Designing a nanobody against a Streptomyces DUF6197 family protein

The target was a DUF6197 family protein from Streptomyces: MPSTHRVLRRMATVINTHGLHRGEQFAAHGPTDALDICAIAYIVAEDRPAPAVFFNDEVASFELIEASDRAMAAIRAISAALDTEPCDTNGGPDYIEHVSNWAATPPIGATEPPTTSEVIGRILRAADSIARDHTLPPHHHAA

The starting nanobody, numbered sequentially along its chain, was: QVQLQESGGGLVQPGGSLRLSCAASGTTVRLSALGWYRQAPGKERELVASIDVKSFKLYAESVEGRFTISRDNVKNTLYLQMNSLKPEDTAMYYCRDFDTDSWGQGTQVTVSS

Predicted starting complex, target first:
Amino acid sequence: MPSTHRVLRRMATVINTHGLHRGEQFAAHGPTDALDICAIAYIVAEDRPAPAVFFNDEVASFELIEASDRAMAAIRAISAALDTEPCDTNGGPDYIEHVSNWAATPPIGATEPPTTSEVIGRILRAADSIARDHTLPPHHHAA
Amino acid sequence: QVQLQESGGGLVQPGGSLRLSCAASGTTVRLSALGWYRQAPGKERELVASIDVKSFKLYAESVEGRFTISRDNVKNTLYLQMNSLKPEDTAMYYCRDFDTDSWGQGTQVTVSS
């Protein structure tokens, strides 16, 4: 089982290689192979290619991603690192919308969404923060 | 009924290259999510490379930069080009169709000096 910080670092590598899909749904239409940030979390966490629903059924895609504990752990970690809070949908925070919207839309006062490099940087800082918490020397804790 | 048949395995020295093929029938490679797995003796089967219907490629970290997944839609065949092979790449290699959860029978790759 990959740890959350390893999923996040792997996501950064994948995004750096393939870019991000920032349009509607979880995957690009047409010739590009780019995927939404939460779709990338899913394929990295579940170690599989994008399922067909990512290209043609937004509701089923949302449900599939939400059902993955490993993907959601990565998505929640990114959500926690953002300057905004997730909206509440269907009785709980909507982390998928929070992270996908952050990566895809200009923040208030800007004309462009975050760049691919800014997205990668945020993901890597979140991964480093989680890794540091797990690697603190036990002698410091035992005191 | 989906049938997958791997070929192209063999014995190769470290640093060598092999190309694996997976001939498919009963499915269309162009429209499928496909992958290559490997299983070394005493280990779990692990994903090596995958390709989705839009040709988004995903690689295991251990093979990144050395292996390339591709497909030929005319021949209805999936490929794995393996370069800079290491003894750690020694395994039985399997083709998988993720949409039908179908597997091939495997082809052996042995990297030995």

All the structures and binding effects described here were predicted by computation, and none was measured.

The first step was Phe56Met, in the binder's CDR2, and its predicted effect was large and positive. Phenylalanine had rested against the target's Val14, His18, Asp33, Leu35 and Ile43, and methionine kept all of these except Val14. We can infer that a slender, flexible, nonpolar side chain fitted this partly hydrophobic site better than a rigid ring. This design became the current lead.

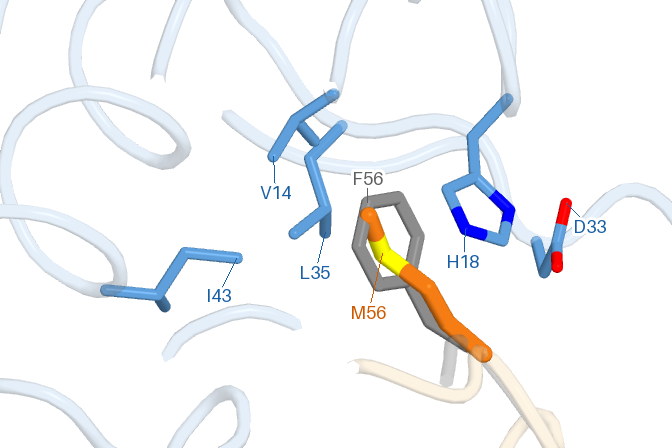
Phe56Met, with the old side chain in gray, the new one in orange, and target residues Val14, His18, Asp33, Leu35 and Ile43 in blue. These views use one predicted model apiece and draw its polar contacts as dashes; the discussion ignores those that don't recur across predictions.

Next came Val53Tyr/Met56Tyr/Lys57Leu, all in CDR2, which was expected to reduce affinity sharply and was dropped. Tyr53 added a contact with the target's Ala52, Tyr56 reached its Val14, and Leu57 kept a backbone hydrogen bond to its His18. Meanwhile, the binder's Lys54 and Leu58 lost touch with target Asp33 and Val14, respectively. A ring at 56 may have crowded its neighbors, though the mutations were not tested separately.

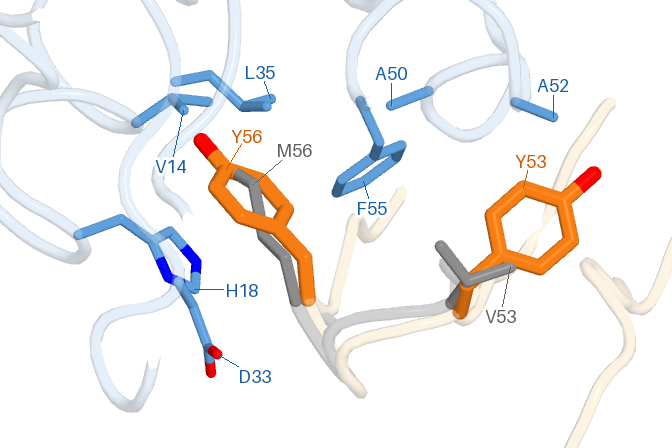
Met56Tyr and Val53Tyr among target residues including Val14, His18, Ala52 and Phe55.

Val53Ile on its own left predicted affinity about the same. Isoleucine lay against the target's Phe55 just as valine had, so the extra carbon found no new partner. The binder's Lys54 lost a hydrogen bond to the backbone of target Ala28, with no evident net cost. The current lead kept valine.

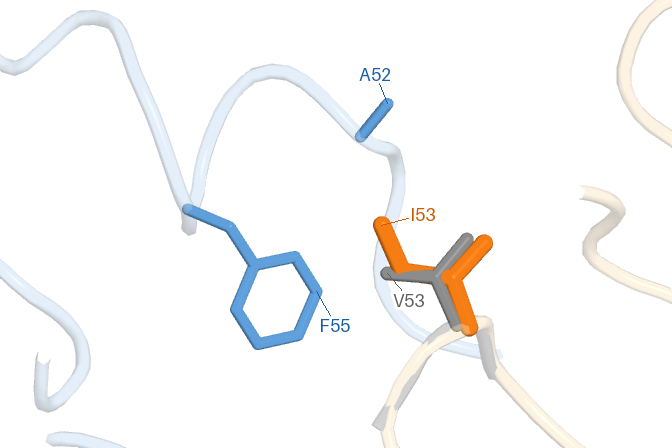
Val53Ile beside target Ala52 and Phe55.

The following step, Lys54Asn/Asp99Glu, gave what was expected to be a stronger binder. In CDR2, Lys54 had hydrogen-bonded to the target backbone at Ala28 and Gly30. The shorter asparagine bonded at Ala28 and Thr32, staying against Phe55 but leaving Asp33. In CDR3, Asp99 had made no lasting contact, whereas glutamate, one carbon longer, formed a hydrogen bond to the backbone of target Ala52. Either mutation could have supplied the gain, and both were carried forward.

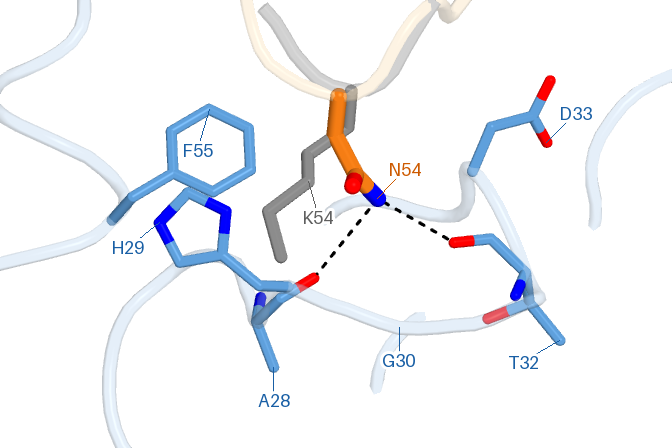
Lys54Asn with target Ala28, Gly30, Thr32, Asp33 and Phe55.

Thr28Leu/Val53Ile/Lys57Asp had an essentially neutral predicted effect and was not kept. The binder's position 28, in CDR1, had no stable partner before or after, and Ile53 again met target Phe55. Position 57 bonded to the target's His18 through its own backbone, which probably explains why even a reversal of side-chain charge was tolerated.

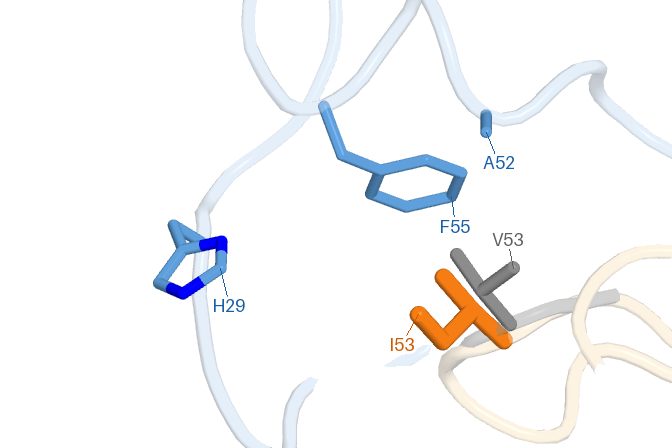
Val53Ile near target His29, Ala52 and Phe55.

With Ser50Lys/Asn54Asp/Glu99Tyr, the predicted effect was strongly negative, and the current lead stood. The variant could not be placed reliably on the target, so we can reason only from the old contacts. Lysine may have been too long for the spot where serine touched target Pro49. Aspartate lacked the amide with which Asn54 could donate hydrogen bonds to the target backbone, and tyrosine replaced the glutamate that had bonded to target Ala52.

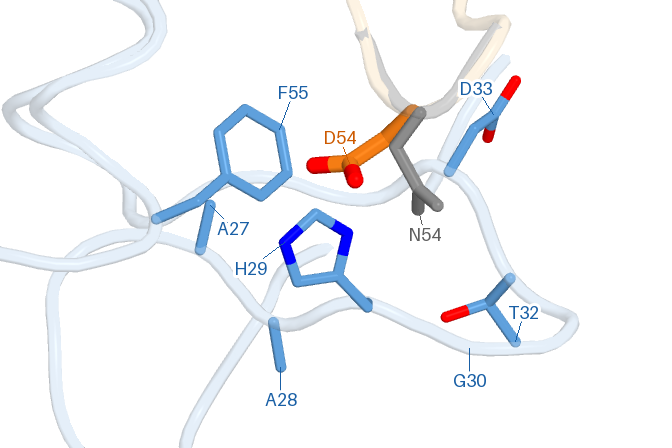
Asn54Asp, laid onto the earlier design's pose, near target Ala28, Gly30, Thr32 and Phe55.

Leu31Asn, in CDR1, made no appreciable difference to predicted binding and was set aside. Neither side chain engaged the target consistently, so exchanging a greasy residue for a polar one presumably had little to act on.

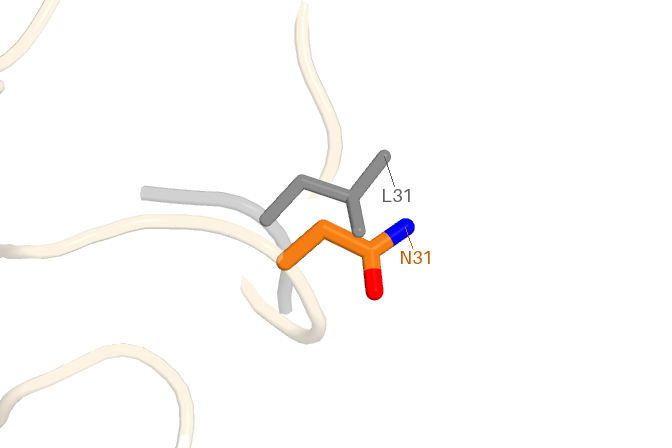
Leu31Asn, with no target residue near enough to be drawn.

Then came Ile51Val/Met56Phe, expected to be a much weaker binder and not adopted. Position 51 only grazed the target's Pro49 in either form. Phe56 regained target Val14, but the binder's Leu58 lost that same residue, and its Glu99 lost the hydrogen bond to target Ala52. Since the first step had isolated the reverse exchange at 56, the ring was the likelier cause.

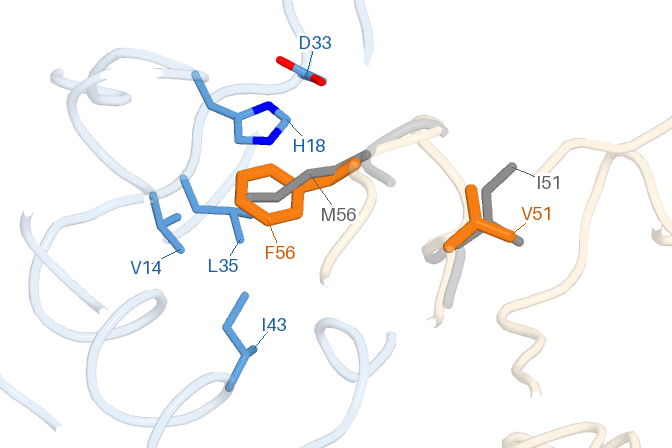
Met56Phe and Ile51Val with target Val14, His18, Asp33, Leu35 and Ile43.

Asp52Glu, a single mutation in CDR2, was expected to reduce affinity greatly. Aspartate had sat against the target's Ala50, while glutamate merely brushed Pro49, Ala50 and Phe55. Farther along the binder, Lys57 lost its backbone bond to target His18, and Leu58 came away from target Val14. The charge was unchanged, which suggests that the extra length unseated the loop. Aspartate stayed.

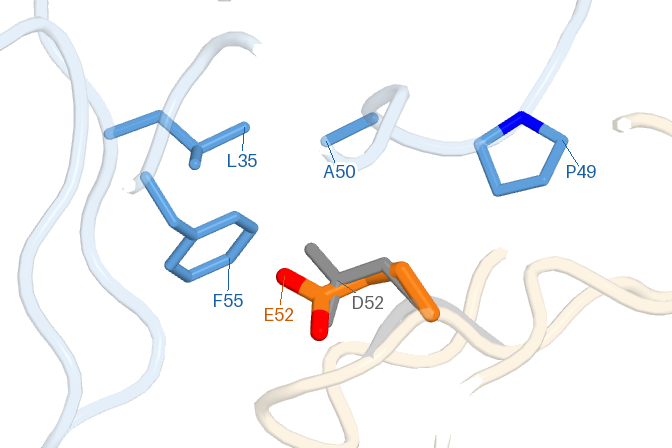
Asp52Glu beside target Leu35, Pro49, Ala50 and Phe55.

For Asn54Arg/Tyr59Thr/Glu99Arg, the predicted effect was large and negative. Arg54 kept the hydrogen bond to target Ala28 but not the one to Thr32, and Arg99 gave up the bond to target Ala52 without finding another partner. Thr59 preserved the backbone bond to target Arg10. The binder's framework Glu61 gained a salt bridge with target Arg6 and contact with Arg10, but these apparently could not offset the losses, and the variant was dropped.

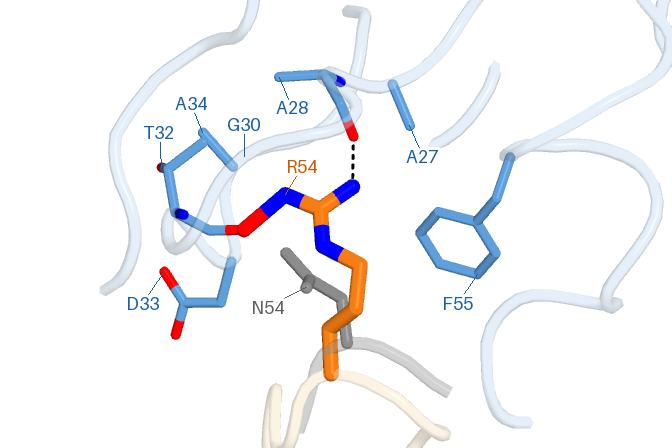
Asn54Arg with target Ala28, Gly30, Thr32 and Phe55.

Ile51Met/Met56Lys/Lys57Leu was expected to be a far weaker binder and was discarded. No dependable structure of the complex emerged, leaving the new contacts unknown. One plausible cause was the cost of burying a charged lysine beside the target's Leu35 and Ile43, although the other mutations may have contributed.

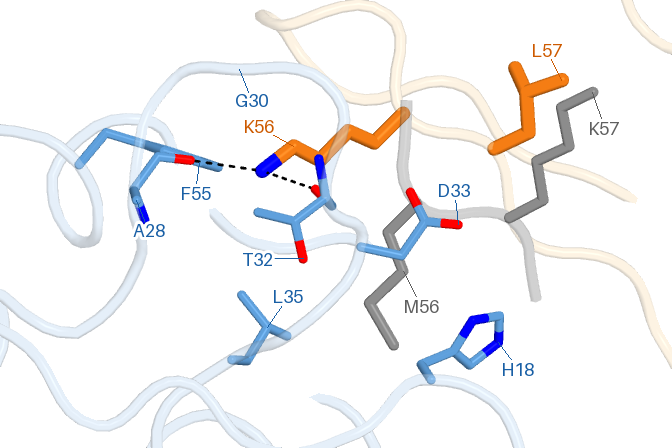
Met56Lys and Lys57Leu with target residues including His18, Asp33 and Leu35.

The next step, Leu31Asn/Ala33Pro/Val53Ile, was expected to enhance affinity, and all three mutations entered the current lead. In CDR1, Ala33 had touched the target's Pro49, and proline extended that contact to Pro51, setting a nonpolar ring against a proline-rich loop. Ile53 now met target His29 and Ala52 as well as Phe55, and the binder's Asp52 also reached Phe55. Asn31 still had no steady partner. Leu31Asn and Val53Ile had each been neutral in earlier designs, which points toward the proline or its combination with them, but Ala33Pro was never tried alone.

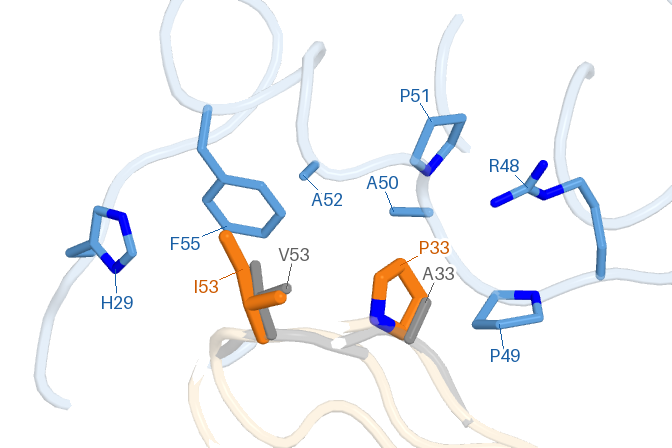
Ala33Pro and Val53Ile with target His29, Pro49, Pro51, Ala52 and Phe55.

Pro33Ala/Met56Phe restored two starting residues, and its predicted effect was strongly negative. Alanine gave up target Pro51. Phenylalanine again touched target Val14, while the binder's Leu58 lost that contact and its Glu99 lost the bond to target Ala52. The same losses had accompanied Ile51Val/Met56Phe, so the result could not be assigned simply to removing proline. Pro33 and Met56 remained.

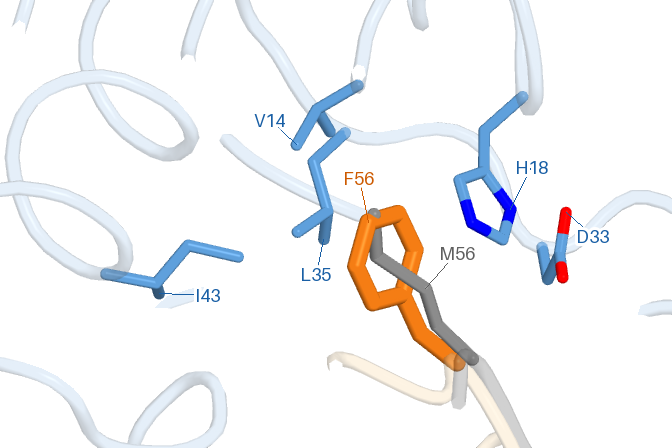
Met56Phe amid target Val14, His18, Asp33, Leu35 and Ile43.

Ile53Leu/Leu58His, in CDR2, was expected to reduce affinity by a wide margin and was not kept. Leu58 had lain against the target's Val14 and Ile43, both in helices, whereas histidine only skimmed Asp47. The flanking binder residues, Lys57 and Tyr59, lost their backbone bonds to target His18 and Arg10. Position 53 also lost target His29, and binder Asp52 lost target Phe55. A polar ring at 58 probably suited the hydrophobic patch poorly and loosened the stretch around it.

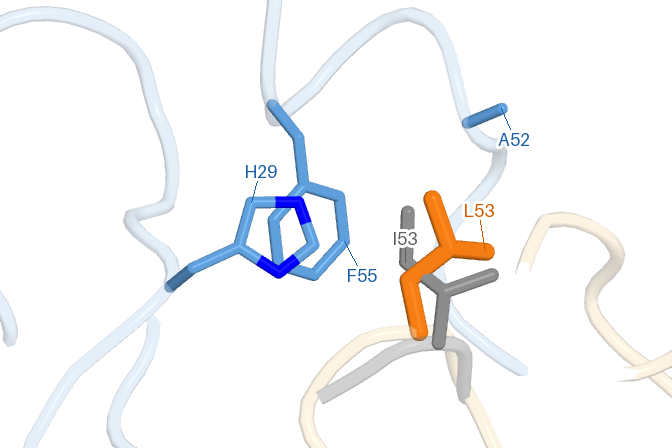
Ile53Leu beside target His29, Ala52 and Phe55.

Met56Tyr/Tyr59Phe had a negative predicted effect, leaving the current lead in place. Tyr56 kept methionine's partners and added the target's Val14 and Ala34. Phe59 retained the backbone bond to target Arg10, and the binder's Pro33 gained target Ala50. These contacts did not explain the decline, though it agreed with the other results for rings at 56.

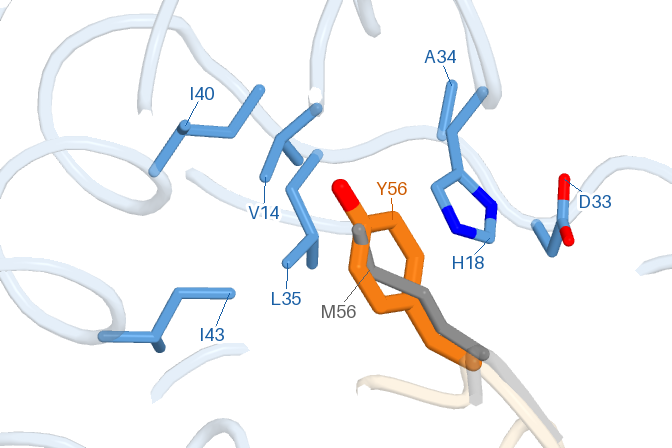
Met56Tyr with target Val14, His18, Asp33, Ala34, Leu35 and Ile43.

In CDR3, Phe98Glu gave what was expected to be a much weaker binder. Glutamate still touched the target's Arg48 and Pro49, but the nanobody shifted position. Its Asp52 lost target Phe55, and its Asn54 lost both contact with target His29 and a hydrogen bond to the Gly30 backbone. An acid beside an arginine might look attractive, yet this site seemed to prefer a broad aromatic face. Phenylalanine was retained.

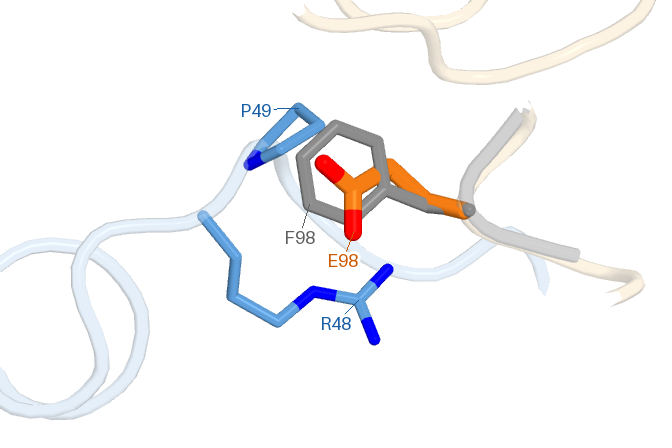
Phe98Glu next to target Arg48 and Pro49.

For Ile51Val/Asp52Glu/Leu58Phe, the predicted effect was heavily negative, and none of the mutations was adopted. The modelled placement was too uncertain to reveal contacts. Asp52Glu had been very costly alone and may have been enough here, though the binder also lost the leucine that had rested on target Val14 and Ile43.

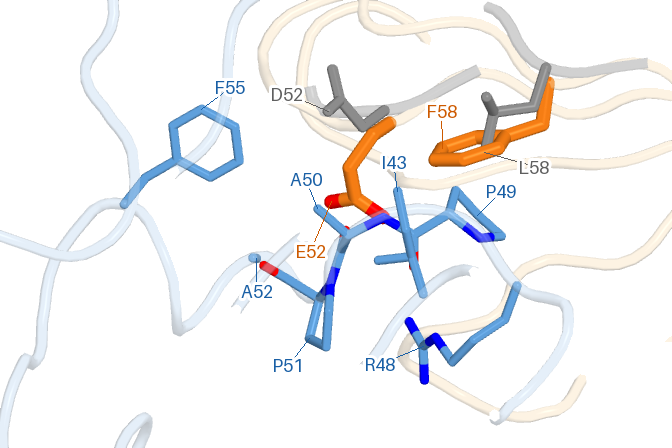
Asp52Glu and Leu58Phe, laid onto the earlier design's pose, near target Ile43, Pro49, Ala50 and Phe55.

Ile53Leu/Leu58Phe was expected to reduce affinity and was also set aside. Leu53 kept isoleucine's partners, but Phe58 left the target's Val14 and Ile43 and made only glancing contact with Arg10. The binder's Met56 lost target Ile43, its Asp52 lost target Phe55, and its Asn54 lost the bond to target Gly30. The mutations were not separated, but the contacts suggested that position 58 needed leucine's shape as well as its hydrophobicity.

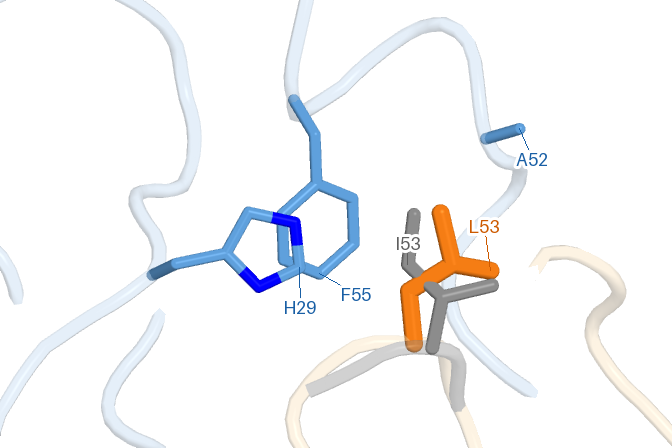
Ile53Leu with target residues His29, Ala52 and Phe55.

The best design overall therefore carried Leu31Asn/Ala33Pro/Val53Ile/Lys54Asn/Phe56Met/Asp99Glu. It was expected to be a far stronger binder than the starting nanobody, and its interface was predicted with confidence. Its sequence was: QVQLQESGGGLVQPGGSLRLSCAASGTTVRNSPLGWYRQAPGKERELVASIDINSMKLYAESVEGRFTISRDNVKNTLYLQMNSLKPEDTAMYYCRDFETDSWGQGTQVTVSS

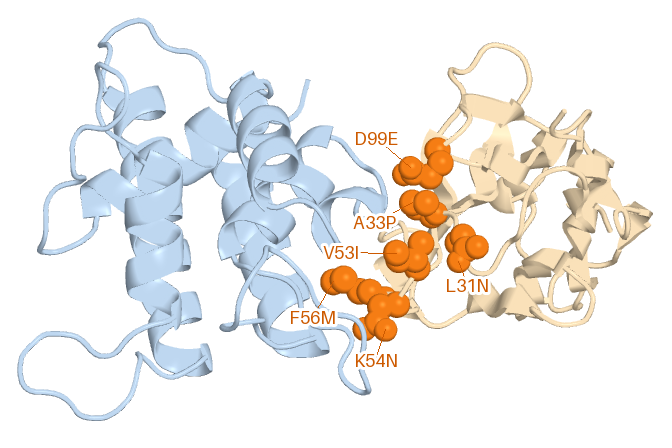
The whole final complex, with the target in pale blue, the binder in pale orange, and side chains that differ from the start as orange spheres.

So what did this target want from a binder? The predictions favored an interface carried mainly by CDR2, with nonaromatic, hydrophobic side chains at 56 and 58: methionine against the target's His18, Asp33, Leu35 and Ile43, and leucine against its Val14 and Ile43. They favored a short aspartate at 52, and the best design added an aliphatic residue at 53 against target Phe55 and a compact hydrogen-bond donor at 54, facing the target backbone from Ala28 to Thr32. Binder positions 57 and 59 bonded through their backbones and kept those bonds with other side chains. Along the target's stretch from Arg48 to Ala52, the preferred arrangement had an aromatic Phe98 together with Pro33 and Glu99, although those last two were each introduced alongside other mutations.

The predictions argued against aromatic rings at 56 or 58, a longer acid at 52, and an acid at 98. Less certainly, since the mutations came in groups, they disfavored lysine at 50 or 56, a charge at 54, and replacing the glutamate at 99. Throughout, touching more of the target seemed to matter less than fitting each site while leaving the neighboring contacts intact.